A phenylalanine set in a loop, just after a proline, is the most distinctive residue of the site studied here on a ferrous iron transporter FeoA-like domain-containing protein from Chloroflexota. The binder was a 116-residue nanobody. Nothing was measured at the bench; every structure and every effect on binding was predicted.

Target sequence: MLKDVNSTENNGKTRLSEIKNGIQVRIASFEGEPDYRLKLNRYGLFQGDLVRVVRHAPFDGPVLLEVRGMEIALGRGIAANILVEVPACDLP

Starting nanobody: QLQLVESGGGLVQAGGSMRLSCAASGSVINDIMGWHRQAPGKQRELVAAILGGRTKYDDSVKGRFTISRDNTKNTVYLQMNSLKVEDTAVYYCARYSLWPIGPVYWGQGTQVTVSS

Residues are numbered sequentially along each chain, without an antibody scheme. The starting design, which served as the first lead, could not be placed reliably on the target.

## Round 1: positions 51 and 100

Against the target, the Leu51→Ile + Pro100→Met form was predicted to perform worse than the current lead. It moved a side-chain branch in CDR2 and replaced a rigid ring in CDR3. Neither design had a dependable pose, so contacts could not explain the loss.

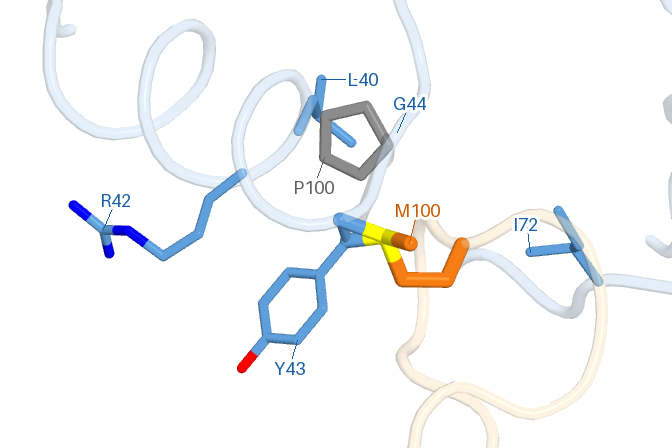
Pro100→Met, with the old binder overlaid on the new pose: old side chain gray, new one orange, and target Leu40, Arg42, Tyr43, Gly44 and Ile72 blue. Here and below, any dashes link polar atoms that lie close in one sampled model; only those that persist from model to model count as bonds in the text.

## Round 2: positions 28 and 100

When Val28→Ile + Pro100→Ser was introduced, the modelled complex was about as tight as before. CDR1 gained a carbon and CDR3 a small polar residue, but the binding geometry stayed uncertain and the lead was unchanged.

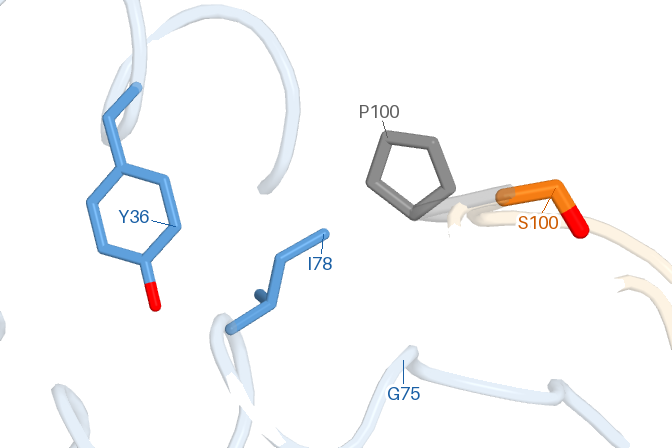
Pro100→Ser beside target Tyr36, Gly75 and Ile78.

## Round 3: position 102

Of the current lead and the Gly102→Met variant, the better predicted binder was the lead. Methionine added bulk and restricted the CDR3 backbone. Either might have been costly, though no trustworthy pose was available to check.

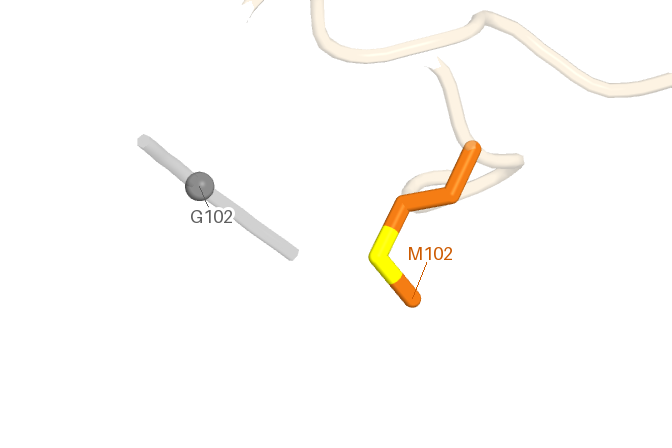
Gly102→Met, with the old binder overlaid on the new pose and no target residue near enough to draw.

## Round 4: position 102

For Gly102→Ser, the computed result was weaker binding. Contacts again remained unresolved. Since even a small side chain was unfavorable, the starting loop may have relied on glycine's flexibility.

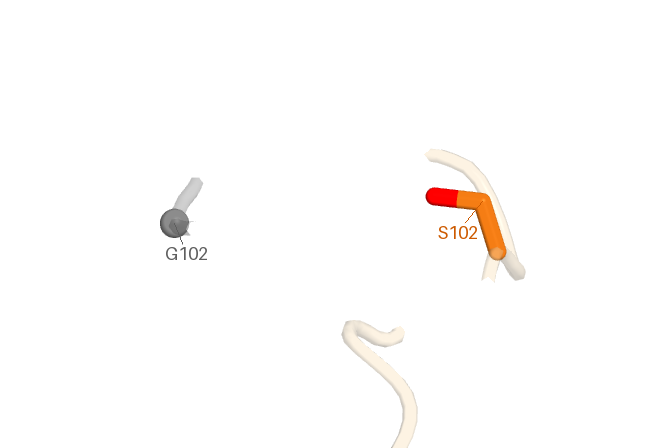
Gly102→Ser, with the old binder superimposed on the new pose and no target residue in drawing range.

## Round 5: position 104

Following Val104→Ile, predicted binding was essentially unaltered. This variant could be placed on the target, with Ile104 of CDR3 resting against target Leu64, Glu71 and Ile72. A clearer pose did not bring a better ranking, and valine stayed.

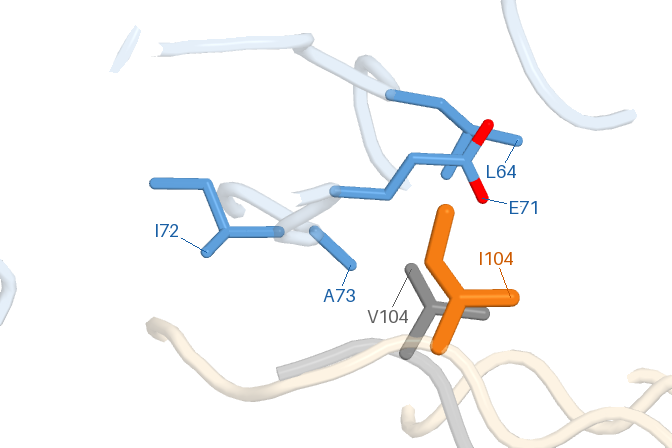
Val104→Ile among target Leu64, Glu71, Ile72 and Ala73.

## Round 6: positions 54 and 102

The Arg54→Gly + Gly102→Ser variant was predicted to bind less tightly than the current lead. No reliable contacts emerged. Ser102 had already been unfavorable alone, so the effect of removing the CDR2 arginine could not be separated out.

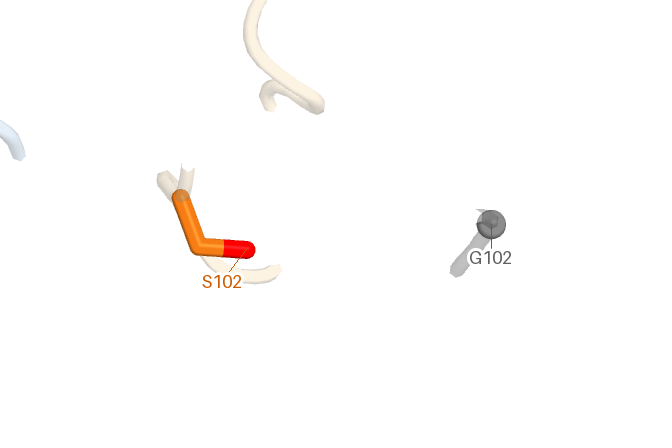
Gly102→Ser in the double mutant, with the old binder overlaid on the new pose and no target residue close enough to show.

## Round 7: position 101

In the model, the Ile101→Val form performed on a par with the current lead and was not kept. Valine preserved the branched hydrocarbon character with one carbon fewer, which may explain the tolerance, although neither pose was dependable.

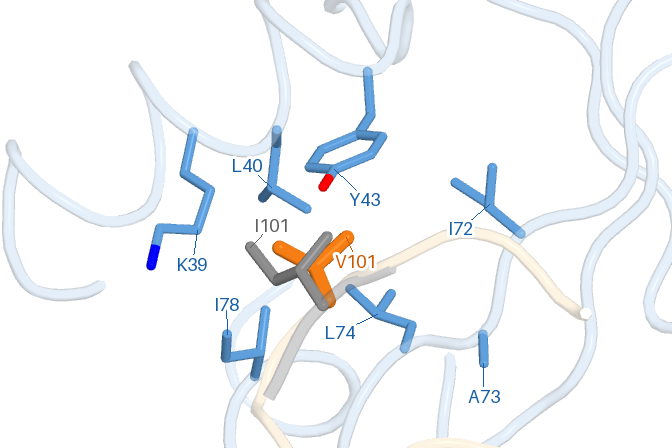
Ile101→Val with target residues including Lys39, Leu40, Tyr43, Leu74 and Ile78.

## Round 8: position 51

When Leu51→Ile was introduced alone, the predicted complex was weaker. Its geometry was uncertain, but branching closer to the backbone appeared to suit this CDR2 position poorly. That could also have contributed to the loss in round 1.

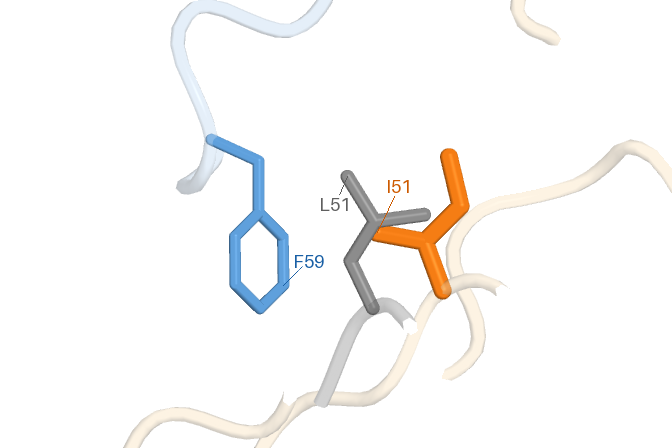
Leu51→Ile next to target Phe59.

## Round 9: positions 96 and 97

Between the current lead and the Tyr96→Trp + Ser97→Glu variant, the prediction favored the lead. A larger ring and a negative charge entered CDR3 together. With no settled pose or single mutants, the cause remained open.

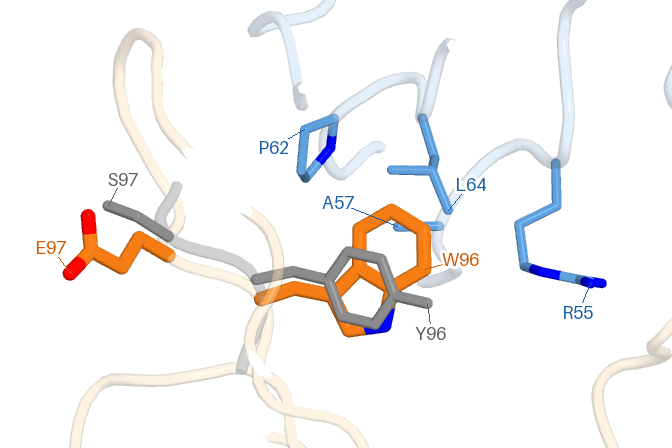
Tyr96→Trp + Ser97→Glu with target Arg55, Ala57, Pro62 and Leu64.

## Round 10: position 54

Computation for Arg54→Tyr gave weaker binding. A flexible, positively charged side chain became a neutral aromatic one, but no dependable contacts showed which property mattered. The starting design remained the lead.

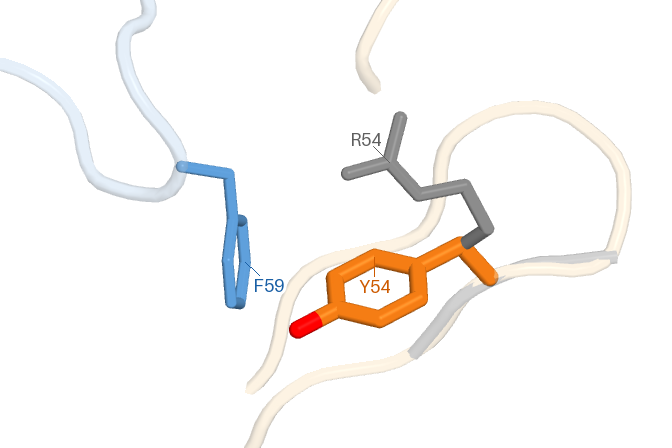
Arg54→Tyr near target Phe59, with the old binder overlaid on the new pose.

## Round 11: positions 99 and 102

Following Trp99→Glu + Gly102→Ser, predicted binding was enhanced, and this variant became the current lead. It had a defined pose in which Ser102 formed a backbone-to-backbone hydrogen bond with Ala73 in a target strand, while Glu99 only grazed target Gly75.

That bond did not require serine's side chain, and Ser102 alone had fared worse in round 4. The gain therefore appeared to depend on replacing Trp99, possibly in concert with the serine. Removing the bulky indole may have let CDR3 settle against the strand.

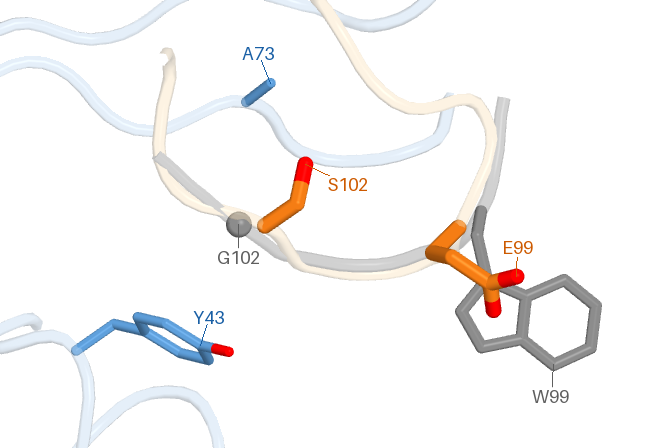
Trp99→Glu + Gly102→Ser with target Tyr43 and Ala73.

## Round 12: position 54

The Arg54→Trp variant was predicted to bind far less tightly than the current lead. Arg54 had lain against Phe59, the target's loop phenylalanine, whereas the variant could no longer be placed reliably. Arginine can lay its chain and flat charged group along an aromatic ring, a fit that tryptophan, and earlier tyrosine, may have been unable to reproduce.

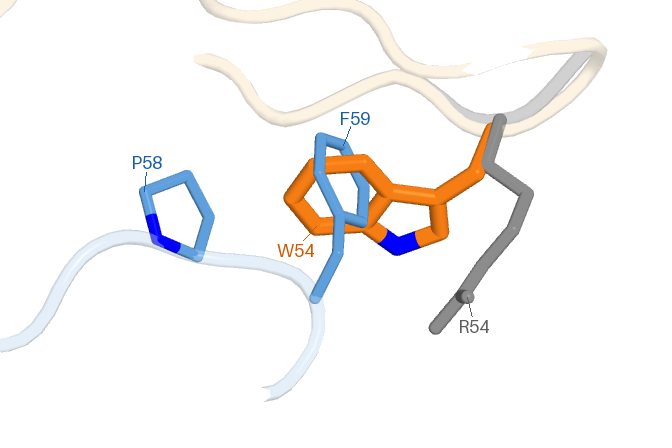
Arg54→Trp beside target Pro58 and Phe59, with the variant overlaid on the earlier design's pose.

## Round 13: position 51

Against the target, the Leu51→Val form was computed to perform worse than the current lead. Both side chains contacted target Phe59. Valine and isoleucine both branch at the first side-chain carbon, so their shared disadvantage suggested that leucine's more distant branch fitted the ring better.

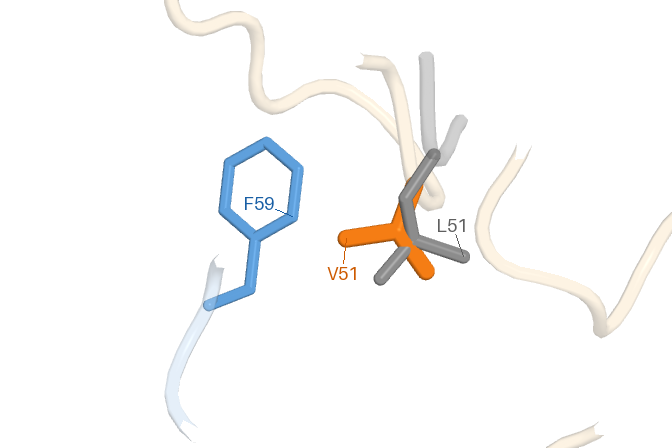
Leu51→Val next to target Phe59.

## Round 14: positions 55 and 101

When Thr55→Trp + Ile101→Leu was introduced, the modelled complex was weaker. In the lead, binder Thr55 only brushed target Phe59, while Ile101 nestled among target Tyr36, Lys39, Leu40, Tyr43, Leu74 and Ile78, a largely hydrophobic pocket formed mostly by helices. The variant's pose was uncertain. Altered branching in the pocket or added bulk in CDR2 could have been responsible.

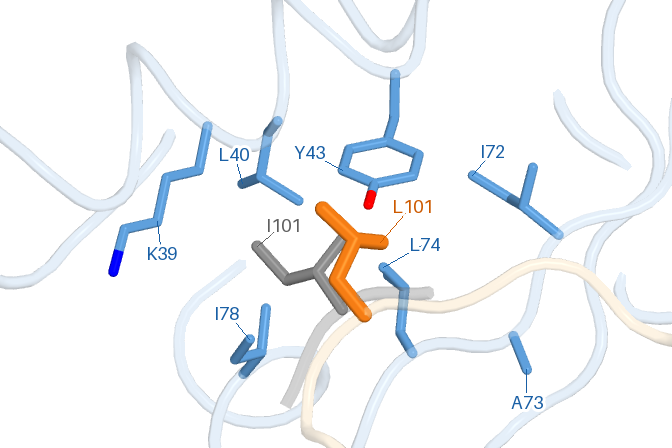
Ile101→Leu with target residues including Lys39, Leu40, Tyr43, Leu74 and Ile78.

## Round 15: positions 96 and 103

Of the current lead and the Tyr96→Ile + Pro103→Asp variant, the better predicted binder was the variant, and both mutations were carried forward. Tyr96 had contacted target Leu64, and Ile96 reached Pro62 as well. Pro103 had rested on target Tyr43, whereas Asp103 only skimmed Tyr43, Glu71 and Ile72. A better aliphatic fit at position 96 was a plausible explanation, but neither mutation was tested alone.

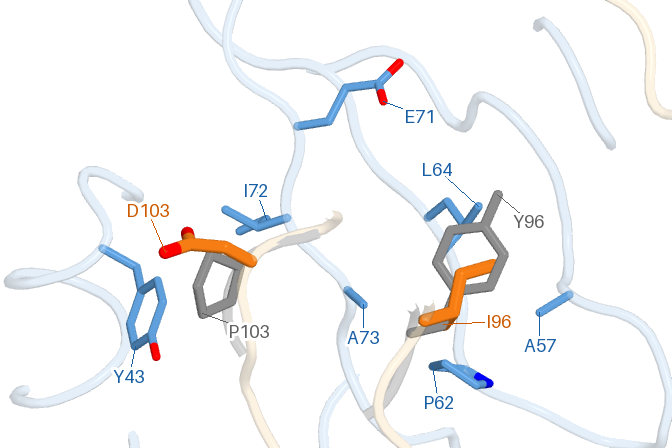
Tyr96→Ile + Pro103→Asp with target residues including Tyr43, Pro62, Leu64, Glu71 and Ile72.

## Round 16: position 103

For Asp103→Arg, the computed result was tighter binding, making this variant the current lead. Like aspartate, arginine made only glancing contact with target Tyr43, Glu71 and Ile72. Elsewhere, binder Val104 gained a backbone-to-backbone hydrogen bond with target Glu71, and binder His36 took over from Leu46 against target Arg55. Reversing the charge near Glu71 may have relieved repulsion and let CDR3 pair more fully with the strand.

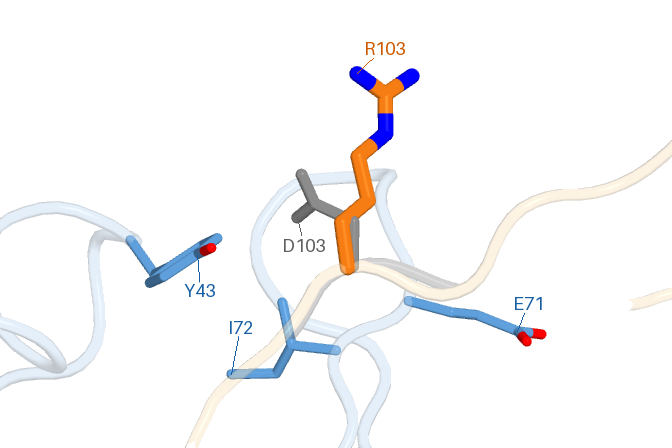
Asp103→Arg near target Tyr43, Glu71 and Ile72.

## Round 17: position 100

Following Pro100→Ser, predicted binding was reduced. Serine kept proline's contacts with target Tyr36 and Ile78 and its backbone hydrogen bond with Gly75, but binder Trp106 lost its packing against target Glu71. Proline's rigidity may have helped hold this CDR3 in shape. The same mutation had shown no net cost alongside Val28→Ile in round 2, perhaps because that design had no settled interface to disturb.

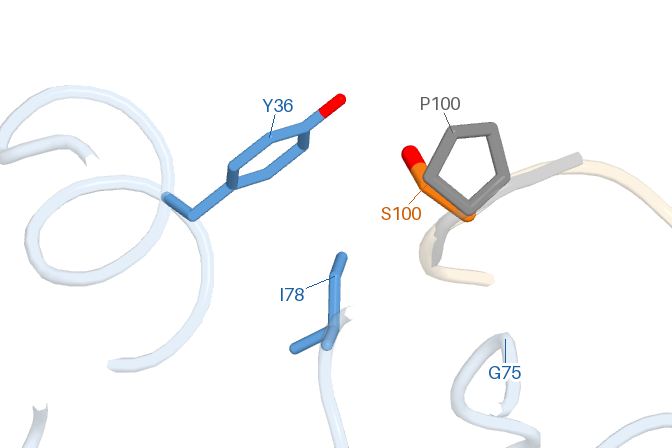
Pro100→Ser with target Tyr36, Gly75 and Ile78.

## Round 18: positions 54 and 101

The Arg54→Val + Ile101→Met variant was predicted to bind far less tightly than the current lead. Val54 still touched target Phe59 and Met101 remained in the pocket, but both Met101 and binder Pro100 lost contact with target Ile78. Poorer seating of CDR3, reduced coverage of Phe59, or both could have caused the large drop.

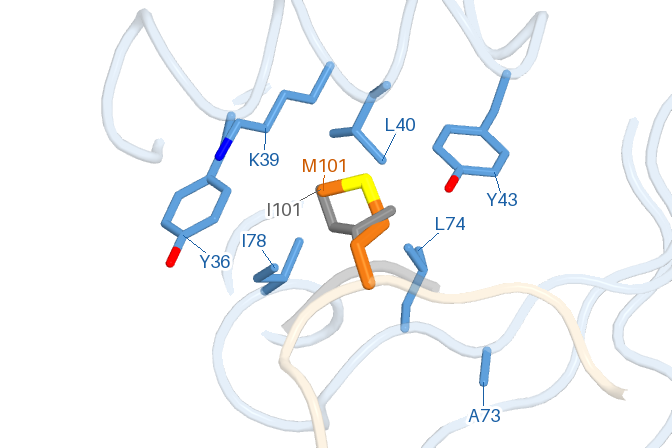
Ile101→Met among target residues including Tyr36, Leu40, Tyr43, Leu74 and Ile78.

## The resulting design

The best design overall came from round 16 and carried Tyr96→Ile + Trp99→Glu + Gly102→Ser + Pro103→Arg. It was predicted to bind far better than the start, with a confidently modelled interface.

Final sequence: QLQLVESGGGLVQAGGSMRLSCAASGSVINDIMGWHRQAPGKQRELVAAILGGRTKYDDSVKGRFTISRDNTKNTVYLQMNSLKVEDTAVYYCARISLEPISRVYWGQGTQVTVSS

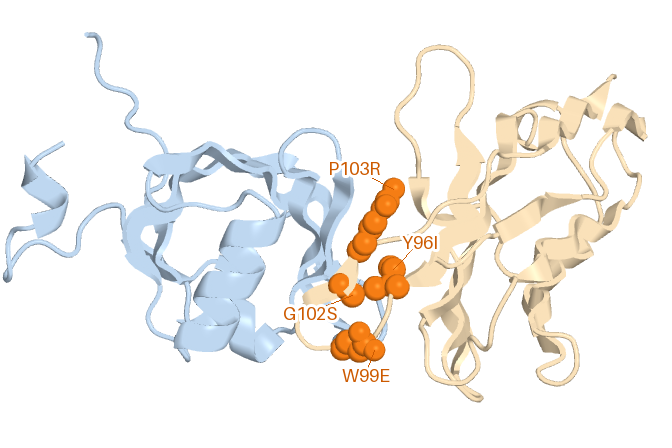
The whole final complex, with the target pale blue, the binder pale orange and side chains that differ from the start as orange spheres.

## What the predictions favored

Around target Phe59, the predictions favored leucine at binder position 51 and arginine at 54, with binder Ile32, Ala49 and Lys56 also contacting the ring. On the helical side, they favored a rigid Pro100 and a branched, hydrophobic Ile101 filling the pocket. Aliphatic Ile96 covered target Ala57, Pro62 and Leu64, though its contribution was never isolated.

The backbone of binder residues 100, 102 and 104 paired with target Gly75, Ala73 and Glu71, respectively. Along this stretch, arginine was preferred to aspartate at 103, and glutamate to tryptophan at 99 when Ser102 was present. Framework His36 and Trp106 added hydrogen bonds to target Arg55 and Glu71.

In the binder, the predictions argued against aromatic residues at 54, isoleucine or valine at 51, a negative charge at 103, and giving up Pro100 once CDR3 was seated.